Side-chain swaps in an antibody against a PPOX class oxidoreductase

An arginine in a loop of the target, a PPOX class F420-dependent oxidoreductase from Chloroflexota, offers an antibody both a positive charge to pair with and a long side chain to lean on. The binder is an antibody Fv, with each chain numbered sequentially. All structures and binding outcomes here are computed, and none comes from an experiment.

Target sequence: MPNTVIPDTHKDLVEKPYYAVVTTVMPDGQPQSTVVWADYDGEHIRFNTARGRQKDKNLQDNPKVTLVIVDPNNGFHWLEVRGTAEVTEEGGREQIEALSQKYTGQKYYYGYNTRTKPEDETRVVVRINATKVNLH

Starting design: VH: EVQLVQSGAEVKKPGESLKISCKGSGYTFTKYRIGWVRQMPGKGLEWMGIINPSTSYIRYSPSFQGQVTISADKSITTAYLQWSSLKASDTAMYYCARADPASILDYWGQGTLVTVSS VL: DIVMTQTPLSSPVTLGQPASISCRSSQSVLSMDGDNMLSWLQQRPGQPPRLLIYDADNRESGVPDRFSGSGAGTDFTLKISRVEAEDVGVYYCMQQDIFPHTFGGGTKVEIK

In silico complex, binder last:
């Protein structure tokens, strides 16, 4: 099971509420990039999405994924992770709630940050099994 | 091939009950939701509500909450729309549609015409 | 509820000429994941609706490439590059970002 060890020099990039750009591959081969909230569990860089979103559909067809986080205060301080996505429904609600607290300070995601109820969607955890990590 | 086949046209009187059906085939029924859409004669489309057949979770548009009942029987891959007491204003075409996880309505039934006249 | 406003109400078009249909939402339909949660449907006379475009600009399989969608946030456009006789019908936008999901009022495309 590949995992990602982020050294202390770059842990700020995955621990602070910096926006991540995730890139997935469309059915026609076109890269598509979107901005996401990300976290790090000590083994994997992760993000959250919902079933049926374009990035979820892309990853079901082609699990190749790239994620970039740039320090907003230092454009020479950034990381790129390349790998394959593992998408799971278990823990998806818990992760989006934790990400909401990390990025907005709000304890709850549903009812404060969105009008969608938990039953209206299926949140998923996306773990990146890294094949390459570029630190800058 | 994904298909949604709806029950046949209905002619009813005010105050009568009615249950119309939408049978899905060609896909895993419990992996998708079923939405219901009303189209009154000469009018546009109105979103009525949606059901998740695997959990029985239902969301209604506020305009239809308490006016109709949406249900499903996953053992026969069928969704239902029902009225306990029809009104003349319920005269319309009713469509079912399959909703993917993002609620995109990708396949539609042929429609069921309901005519309610005194 | 998000109000979806379509213009024009009717679009008479000469065969072979372009048509352009506007849909404006009362608030953004951009999801937190960065997807524009907007679909375009076609309803030919006497037929059920048919999905043309999803996520604002993705053409559904089997839809001719003369149909294209564009826009983001609150302002969306469906274009038909060269209208054919089979394109006669009513076109609806629909948002699926926030419950209840809502349709635009429709735009009738007809040959003049």
């Amino acid at each position: 099971m590949p995992n990602t060890v982020i050294p202390d020099t770059h842990k700020d990039l995955v621990e602070k509420p910096y926006y991540a750009v995730v890139t997935t591959v469309m059915p026609d081969g076109q890269p598509q990039s979107t901005v996401v909230w990300a976290d790090y569990d000590g083994e994997h860089i992760r993000f959250n999405t919902a079933r049926g979103r374009q990035k979820d559909k892309n990853l079901q067809d082609n699990p190749k994924v790239t994620l970039v986080i740039v320090d907003p205060n230092n454009g020479f301080h950034w990381l790129e992770v390349r790998g394959t996505a593992e998408v799971t429904e278990e823990g998806g609600r818990e992760q989006i709630e934790a990400l909401s607290q990390k990025y907005t300070g709000q304890k709850y995601y549903y009812g404060y940050n969105t009008r969608t109820k938990p039953e209206d969607e299926t949140r998923v955890v996306v773990r990146i099994n890294a094949t390459k990590v570029n630190l800058h | 091939e994904v298909q949604l086949v709806q029950s046949g046209a209905e002619v009813k009187k005010p105050g009568e009950s009615l249950k119309i059906s939408c049978k899905g085939s060609g896909y895993t029924f419990t992996k998708y939701r079923i939405g219901w859409v009303r189209q009154m004669p000469g009018k546009g489309l109105e979103w009525m509500g949606i059901i998740n057949p695997s959990t029985s979770y239902i969301r209604y548009s506020p305009s239809f909450q308490g006016q109709v009942t949406i249900s499903a029987d996953k053992s026969i891959t069928t969704a239902y729309l029902q009225w306990s007491s029809l009104k003349a204003s319920d005269t319309a075409m009713y469509y079912c549609a399959r909703a993917d996880p993002a609620s995109i309505l990708d396949y539609w039934g042929q429609g069921t015409l309901v005519t309610v006249s005194s | 509820d998000i109000v979806m406003t379509q213009t024009p109400l009717s679009s008479p078009v000469t065969l072979g000429q372009p048509a352009s249909i506007s849909c404006r939402s009362s608030q953004s339909v951009l999801s937190m994941d960065g997807d524009n949660m907007l679909s375009w449907l076609q309803q030919r006379p006497g037929q059920p609706p048919r999905l043309l475009i999803y996520d604002a600009d993705n053409r559904e399989s089997g839809v001719p490439d003369r149909f294209s969608g564009s826009g983001a946030g609150t302002d969306f456009t469906l274009k038909i590059s060269r209208v054919e006789a089979e394109d006669v019908g009513v076109y609806y936008c629909m948002q699926q970002d926030i419950f209840p999901h809502t349709f635009g009022g429709g735009t009738k495309v007809e040959i003049k």

That arginine is R53, and light S31, D33, D35 and M37 of CDR-L1 gather around it. Elsewhere, heavy R33, Y57 and R59 meet target D120. Binder residues are always marked heavy or light. Each variant is made from the template, the best design so far, and compared with it.

1. Q: What follows from swapping light D to Y at position 35 (CDR-L1) and light D to N at position 97 (CDR-L3)? A: Predicted affinity falls sharply. Light D35 lies against target R53 and hydrogen-bonds to the Q54 backbone, while light D97 only grazes target T116. The variant has no reliable pose. Removing negative charge near an arginine-rich site may be the cost, but neither swap is isolated.

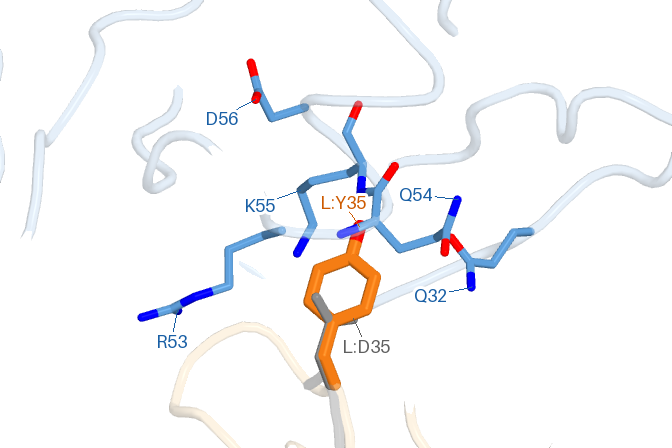
Light D to Y at position 35, overlaid on the template's pose, with the old side chain gray, the new one orange, and target residues including R53 and Q54 blue. The close-ups each come from a single predicted structure, whose polar contacts are dashed; the text goes by what most predictions agree on, which may be fewer bonds.

2. Q: What about heavy P to R at position 101 (CDR-H3) with light F to W at position 99 (CDR-L3)? A: There is a large fall in predicted affinity. Heavy P101 rests on target R51, and light F99 brushes target R115. The new contacts are uncertain, though an arginine facing target R51 could be repelled, and losing proline could loosen the loop.

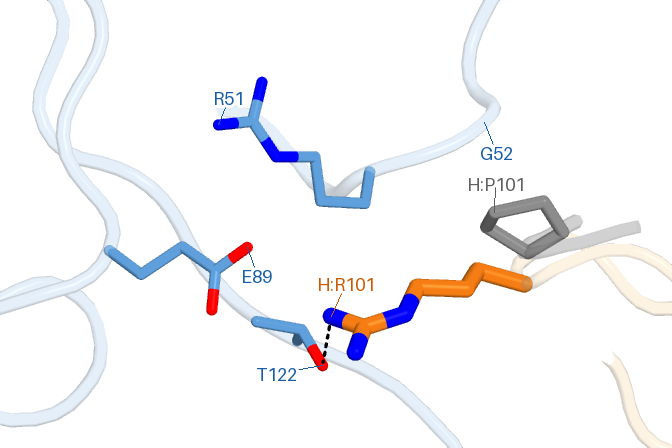
Heavy P to R at position 101, with target R51 and G52.

3. Q: Suppose we swap heavy Y to R at position 57 (CDR-H2) and heavy P to W at position 101? A: Predicted affinity drops steeply. In the template, heavy Y57 contacts target E119 and hydrogen-bonds to D120. Arginine might seem suited to those acids, yet no convincing complex emerges. Tryptophan may be too bulky for proline's place against target R51, although either swap could be responsible.

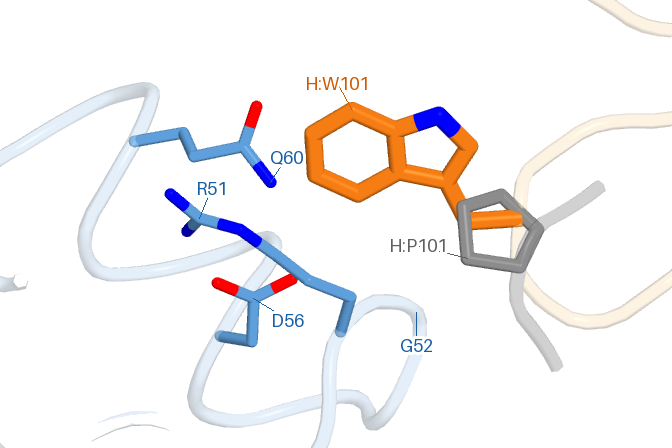
Heavy P to W at position 101, with target R51, G52, D56 and Q60.

4. Q: How does a variant fare with heavy A to Q at position 102 (CDR-H3), light Q to P at position 27 (CDR-L1) and light Y to K at position 54 (framework)? A: Its predicted affinity falls far below the template's. Heavy A102 sits against target G52, light Q27 skims target R115, and light Y54 skims target Q54 and K57. Without a dependable new pose, crowding by glutamine and repulsion between lysines remain guesses.

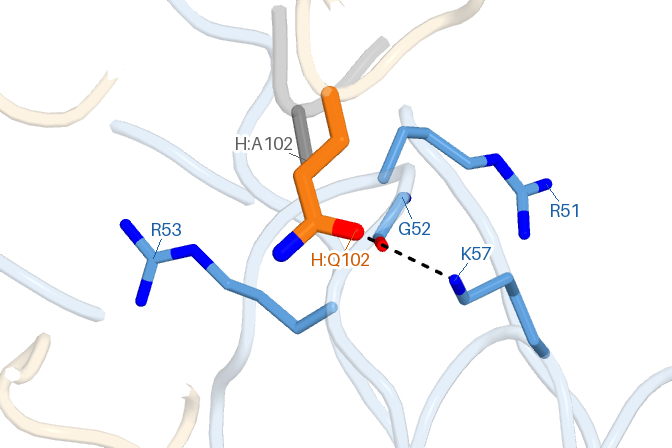
Heavy A to Q at position 102, with target R51, G52, R53 and K57.

5. Q: Within CDR-L1, what comes of light D to S at position 33 and light M to D at position 37? A: Predicted affinity falls heavily. Light D33 forms salt bridges with target R53 and R123 and hydrogen-bonds to T49, while light M37 leans on target R53. The variant cannot be placed with confidence. Serine cannot keep the salt bridges, a plausible cause, but the swaps' effects are entangled.

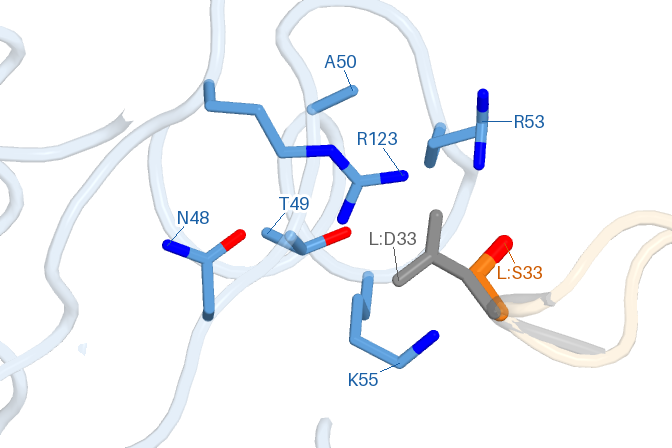
Light D to S at position 33, overlaid on the template's pose, with target T49, R53 and R123.

6. Q: And heavy R to Y at position 33 (CDR-H1) with light F to E at position 99? A: The fall in predicted affinity is large. Heavy R33 donates a hydrogen bond to the backbone of target D120, which tyrosine may be unable to reproduce. Glutamate might pair with target R115, which light F99 brushes, but no trustworthy pose supports that idea.

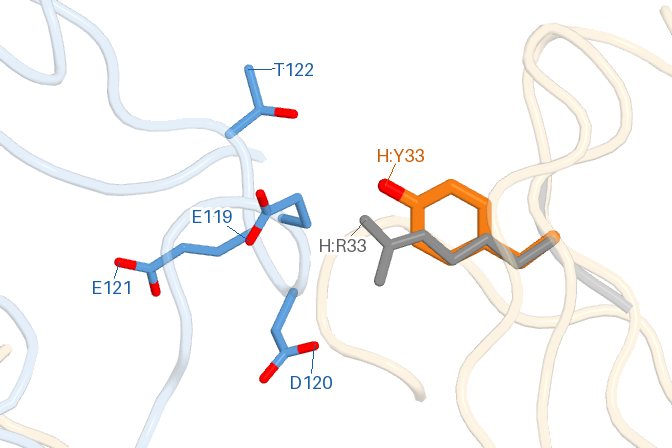
Heavy R to Y at position 33, overlaid on the template's pose, with target E119 and D120.

7. Q: What happens with heavy S to Y at position 103 (CDR-H3) and light M to L at position 32 (CDR-L1)? A: Predicted affinity rises, and both swaps enter the template. Heavy S103 has no lasting contact, whereas the longer tyrosine lies against target D120 and hydrogen-bonds to its backbone. Light L32 keeps methionine's contact with target Y109 but loses W37. The tyrosine therefore looks the likelier contributor, though it is not tested alone.

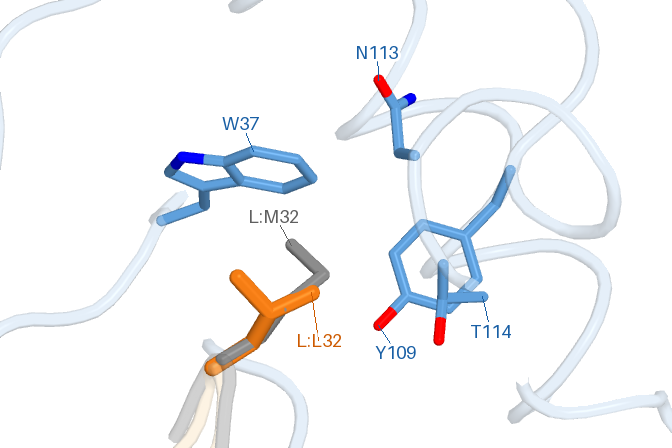
Light M to L at position 32, with target W37 and Y109.

8. Q: On this template, what do heavy R to Y at position 33 and light D to S at position 33 do together? A: They send predicted affinity sharply down. The swaps remove the arginine that bonds to the target D120 backbone and the aspartate that bridges target R53 and R123, and no credible pose remains. Each swap has now accompanied a fall with different partners, which casts suspicion on both.

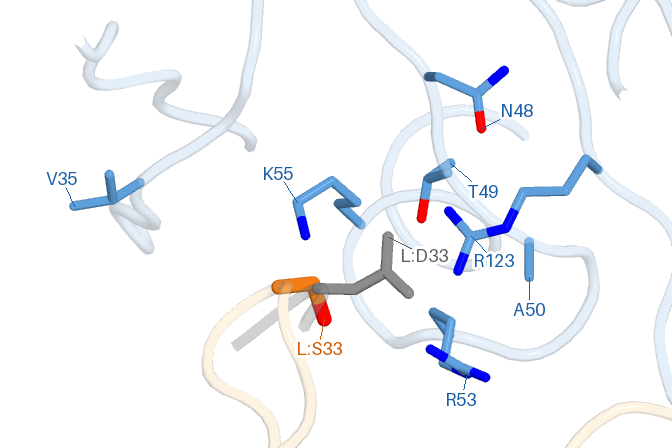
Light D to S at position 33, overlaid on the template's pose, with target T49, R53, K55 and R123.

9. Q: Where do light L to M at position 32, light M to K at position 37 and light E to A at position 60 (CDR-L2) lead? A: Predicted affinity falls a long way. Light M32 touches target W37 in place of Y109. Light K37 loses methionine's contact with target R53, perhaps because like charges repel. Light position 60 has no steady contact before or after. Farther off, heavy Y57 loses its hydrogen bond to target D120.

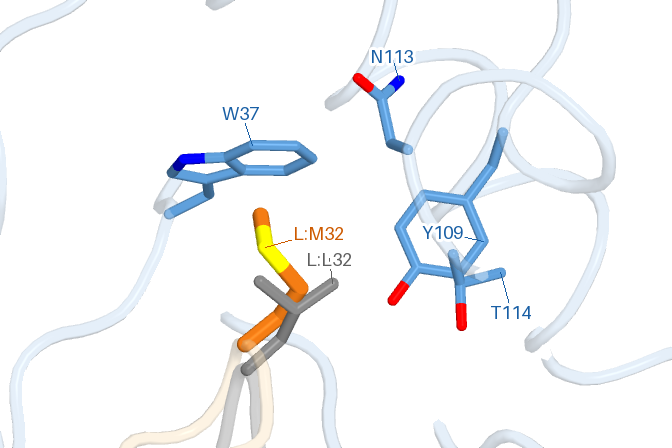
Light L to M at position 32, with target W37 and Y109.

10. Q: What if CDR-L1 takes light S to H at position 31, light L to F at position 32 and light M to D at position 37? A: Predicted affinity rises, and this variant becomes the template. Light S31 by now only grazes target R53, whereas histidine presses against it and forms a hydrogen bond. Light F32 reaches target W37 as well as Y109, an aromatic ring among aromatics. Light D37 and D35 gain salt bridges to target R53, while light D33 gives up its own. Light D37 also appears in variant 5, so that fall more probably reflects losing light D33.

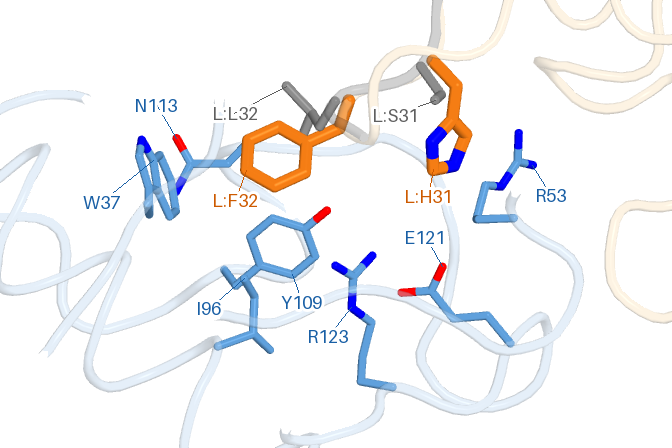
Light L to F at position 32 and S to H at position 31, with target W37, R53 and Y109.

11. Q: How about heavy Y to A at position 103, light F to H at position 32 and light D to F at position 37? A: A steep fall in predicted affinity follows. The pose is unresolved, so we can only infer why. Alanine lacks the reach to target D120, histidine is a more polar partner for target W37 and Y109, and phenylalanine cannot form the salt bridge to target R53.

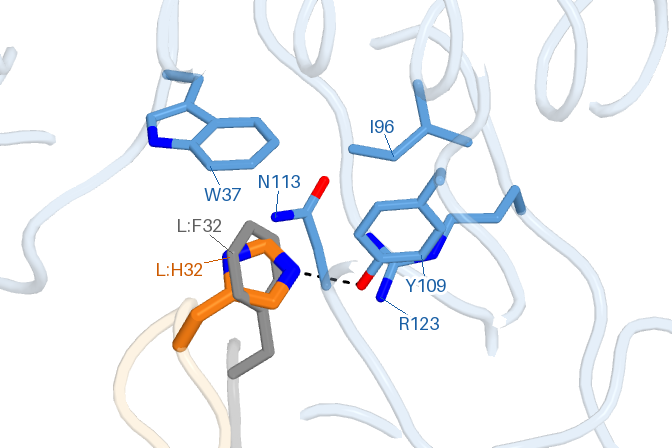
Light F to H at position 32, with target W37, I96 and Y109.

12. Q: What results from heavy Y to H at position 57, heavy Y to N at position 103 and light F to M at position 32? A: Predicted affinity falls, though less severely. Heavy H57 still meets target E119, but heavy N103 loses target D120, light M32 loses target W37 and Y109, and light D33 no longer nestles against target T49. New salt bridges, from heavy R59 to target E119 and light D97 to target R115, apparently do not compensate.

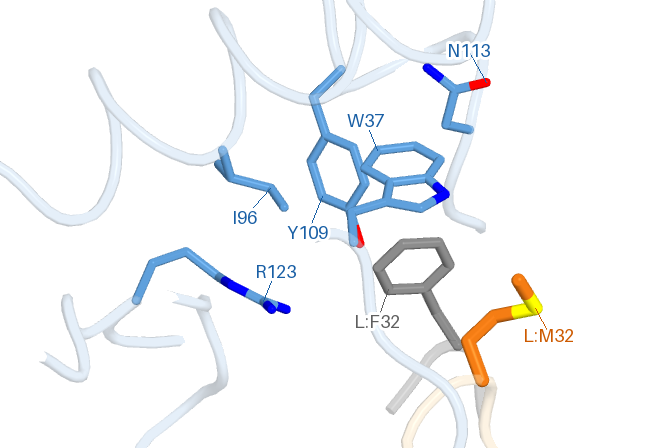
Light F to M at position 32, with target W37, I96 and Y109.

13. Q: What should we expect of heavy S to K at position 54 (CDR-H2) and light Q to E at position 27? A: Predicted affinity rises, and the template takes both swaps. Light Q27 has no steady contact here, while the similarly sized glutamate forms a salt bridge with target R115, the likeliest source of the gain. Heavy position 54 has no steady contact either way, so contacts cannot explain any part it plays.

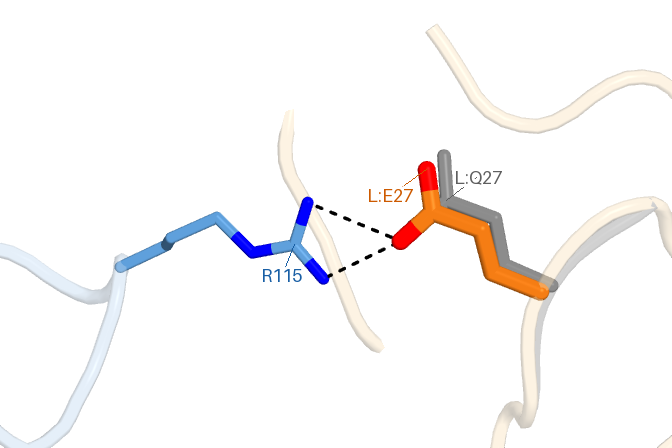
Light Q to E at position 27, with target R115.

14. Q: What is the effect of heavy R to K at position 59 (CDR-H2) with light D to F at position 37? A: Predicted affinity falls sharply. Heavy K59 keeps the salt bridge to target D120 and stays near the like-charged K117, but no longer rests on it. Light F37 touches target R53 without pairing with its charge. Heavy Y57, light H31 and light F32 lose their packing against target E119, R53 and Y109, respectively. Restored salt bridges (heavy D100 to target K57, light D33 to target R53) and a contact between light F32 and target Y19 seem insufficient to offset this.

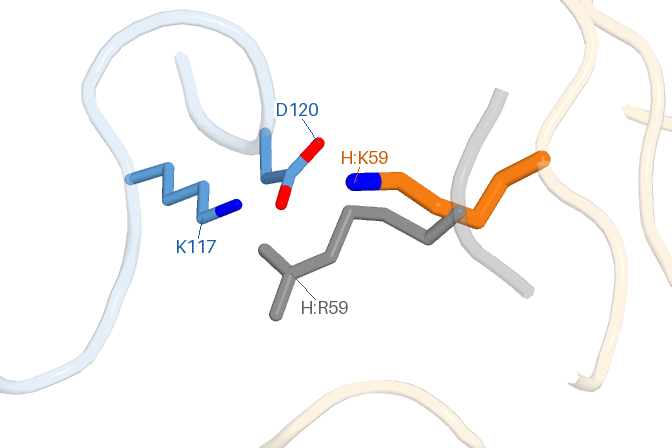
Heavy R to K at position 59, with target K117 and D120.

The best design is variant 13, with predicted affinity far above the start and a confidently modelled interface. It carries heavy K54 and Y103 and light E27, H31, F32 and D37.

Final design: VH: EVQLVQSGAEVKKPGESLKISCKGSGYTFTKYRIGWVRQMPGKGLEWMGIINPKTSYIRYSPSFQGQVTISADKSITTAYLQWSSLKASDTAMYYCARADPAYILDYWGQGTLVTVSS VL: DIVMTQTPLSSPVTLGQPASISCRSSESVLHFDGDNDLSWLQQRPGQPPRLLIYDADNRESGVPDRFSGSGAGTDFTLKISRVEAEDVGVYYCMQQDIFPHTFGGGTKVEIK

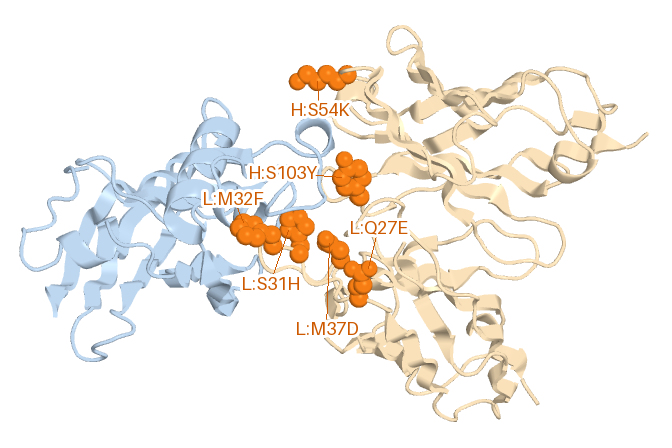
The whole final complex, with the target pale blue, the binder pale orange, and side chains that differ from the start as orange spheres.

What does this target want from a binder? The predictions favor an acidic CDR-L1: light D35 and D37 pairing with target R53, light H31 hydrogen-bonding to it, light D33 engaging target T49 and R123, and light E27 reaching target R115. They also favor aromatic rings, with light F32 against target W37 and Y109, heavy Y57 against target E119, and heavy Y103 and light F99 against target D120, whose charge heavy R59 matches. Compact heavy P101 and A102 appear to suit target R51 and G52.

The predictions argue against stripping acids from CDR-L1, placing positive charge beside the target's arginines, enlarging heavy positions 101 and 102, or giving up heavy R33 or Y103. Because every swap comes with others, these preferences are firmer as a pattern than at any single position.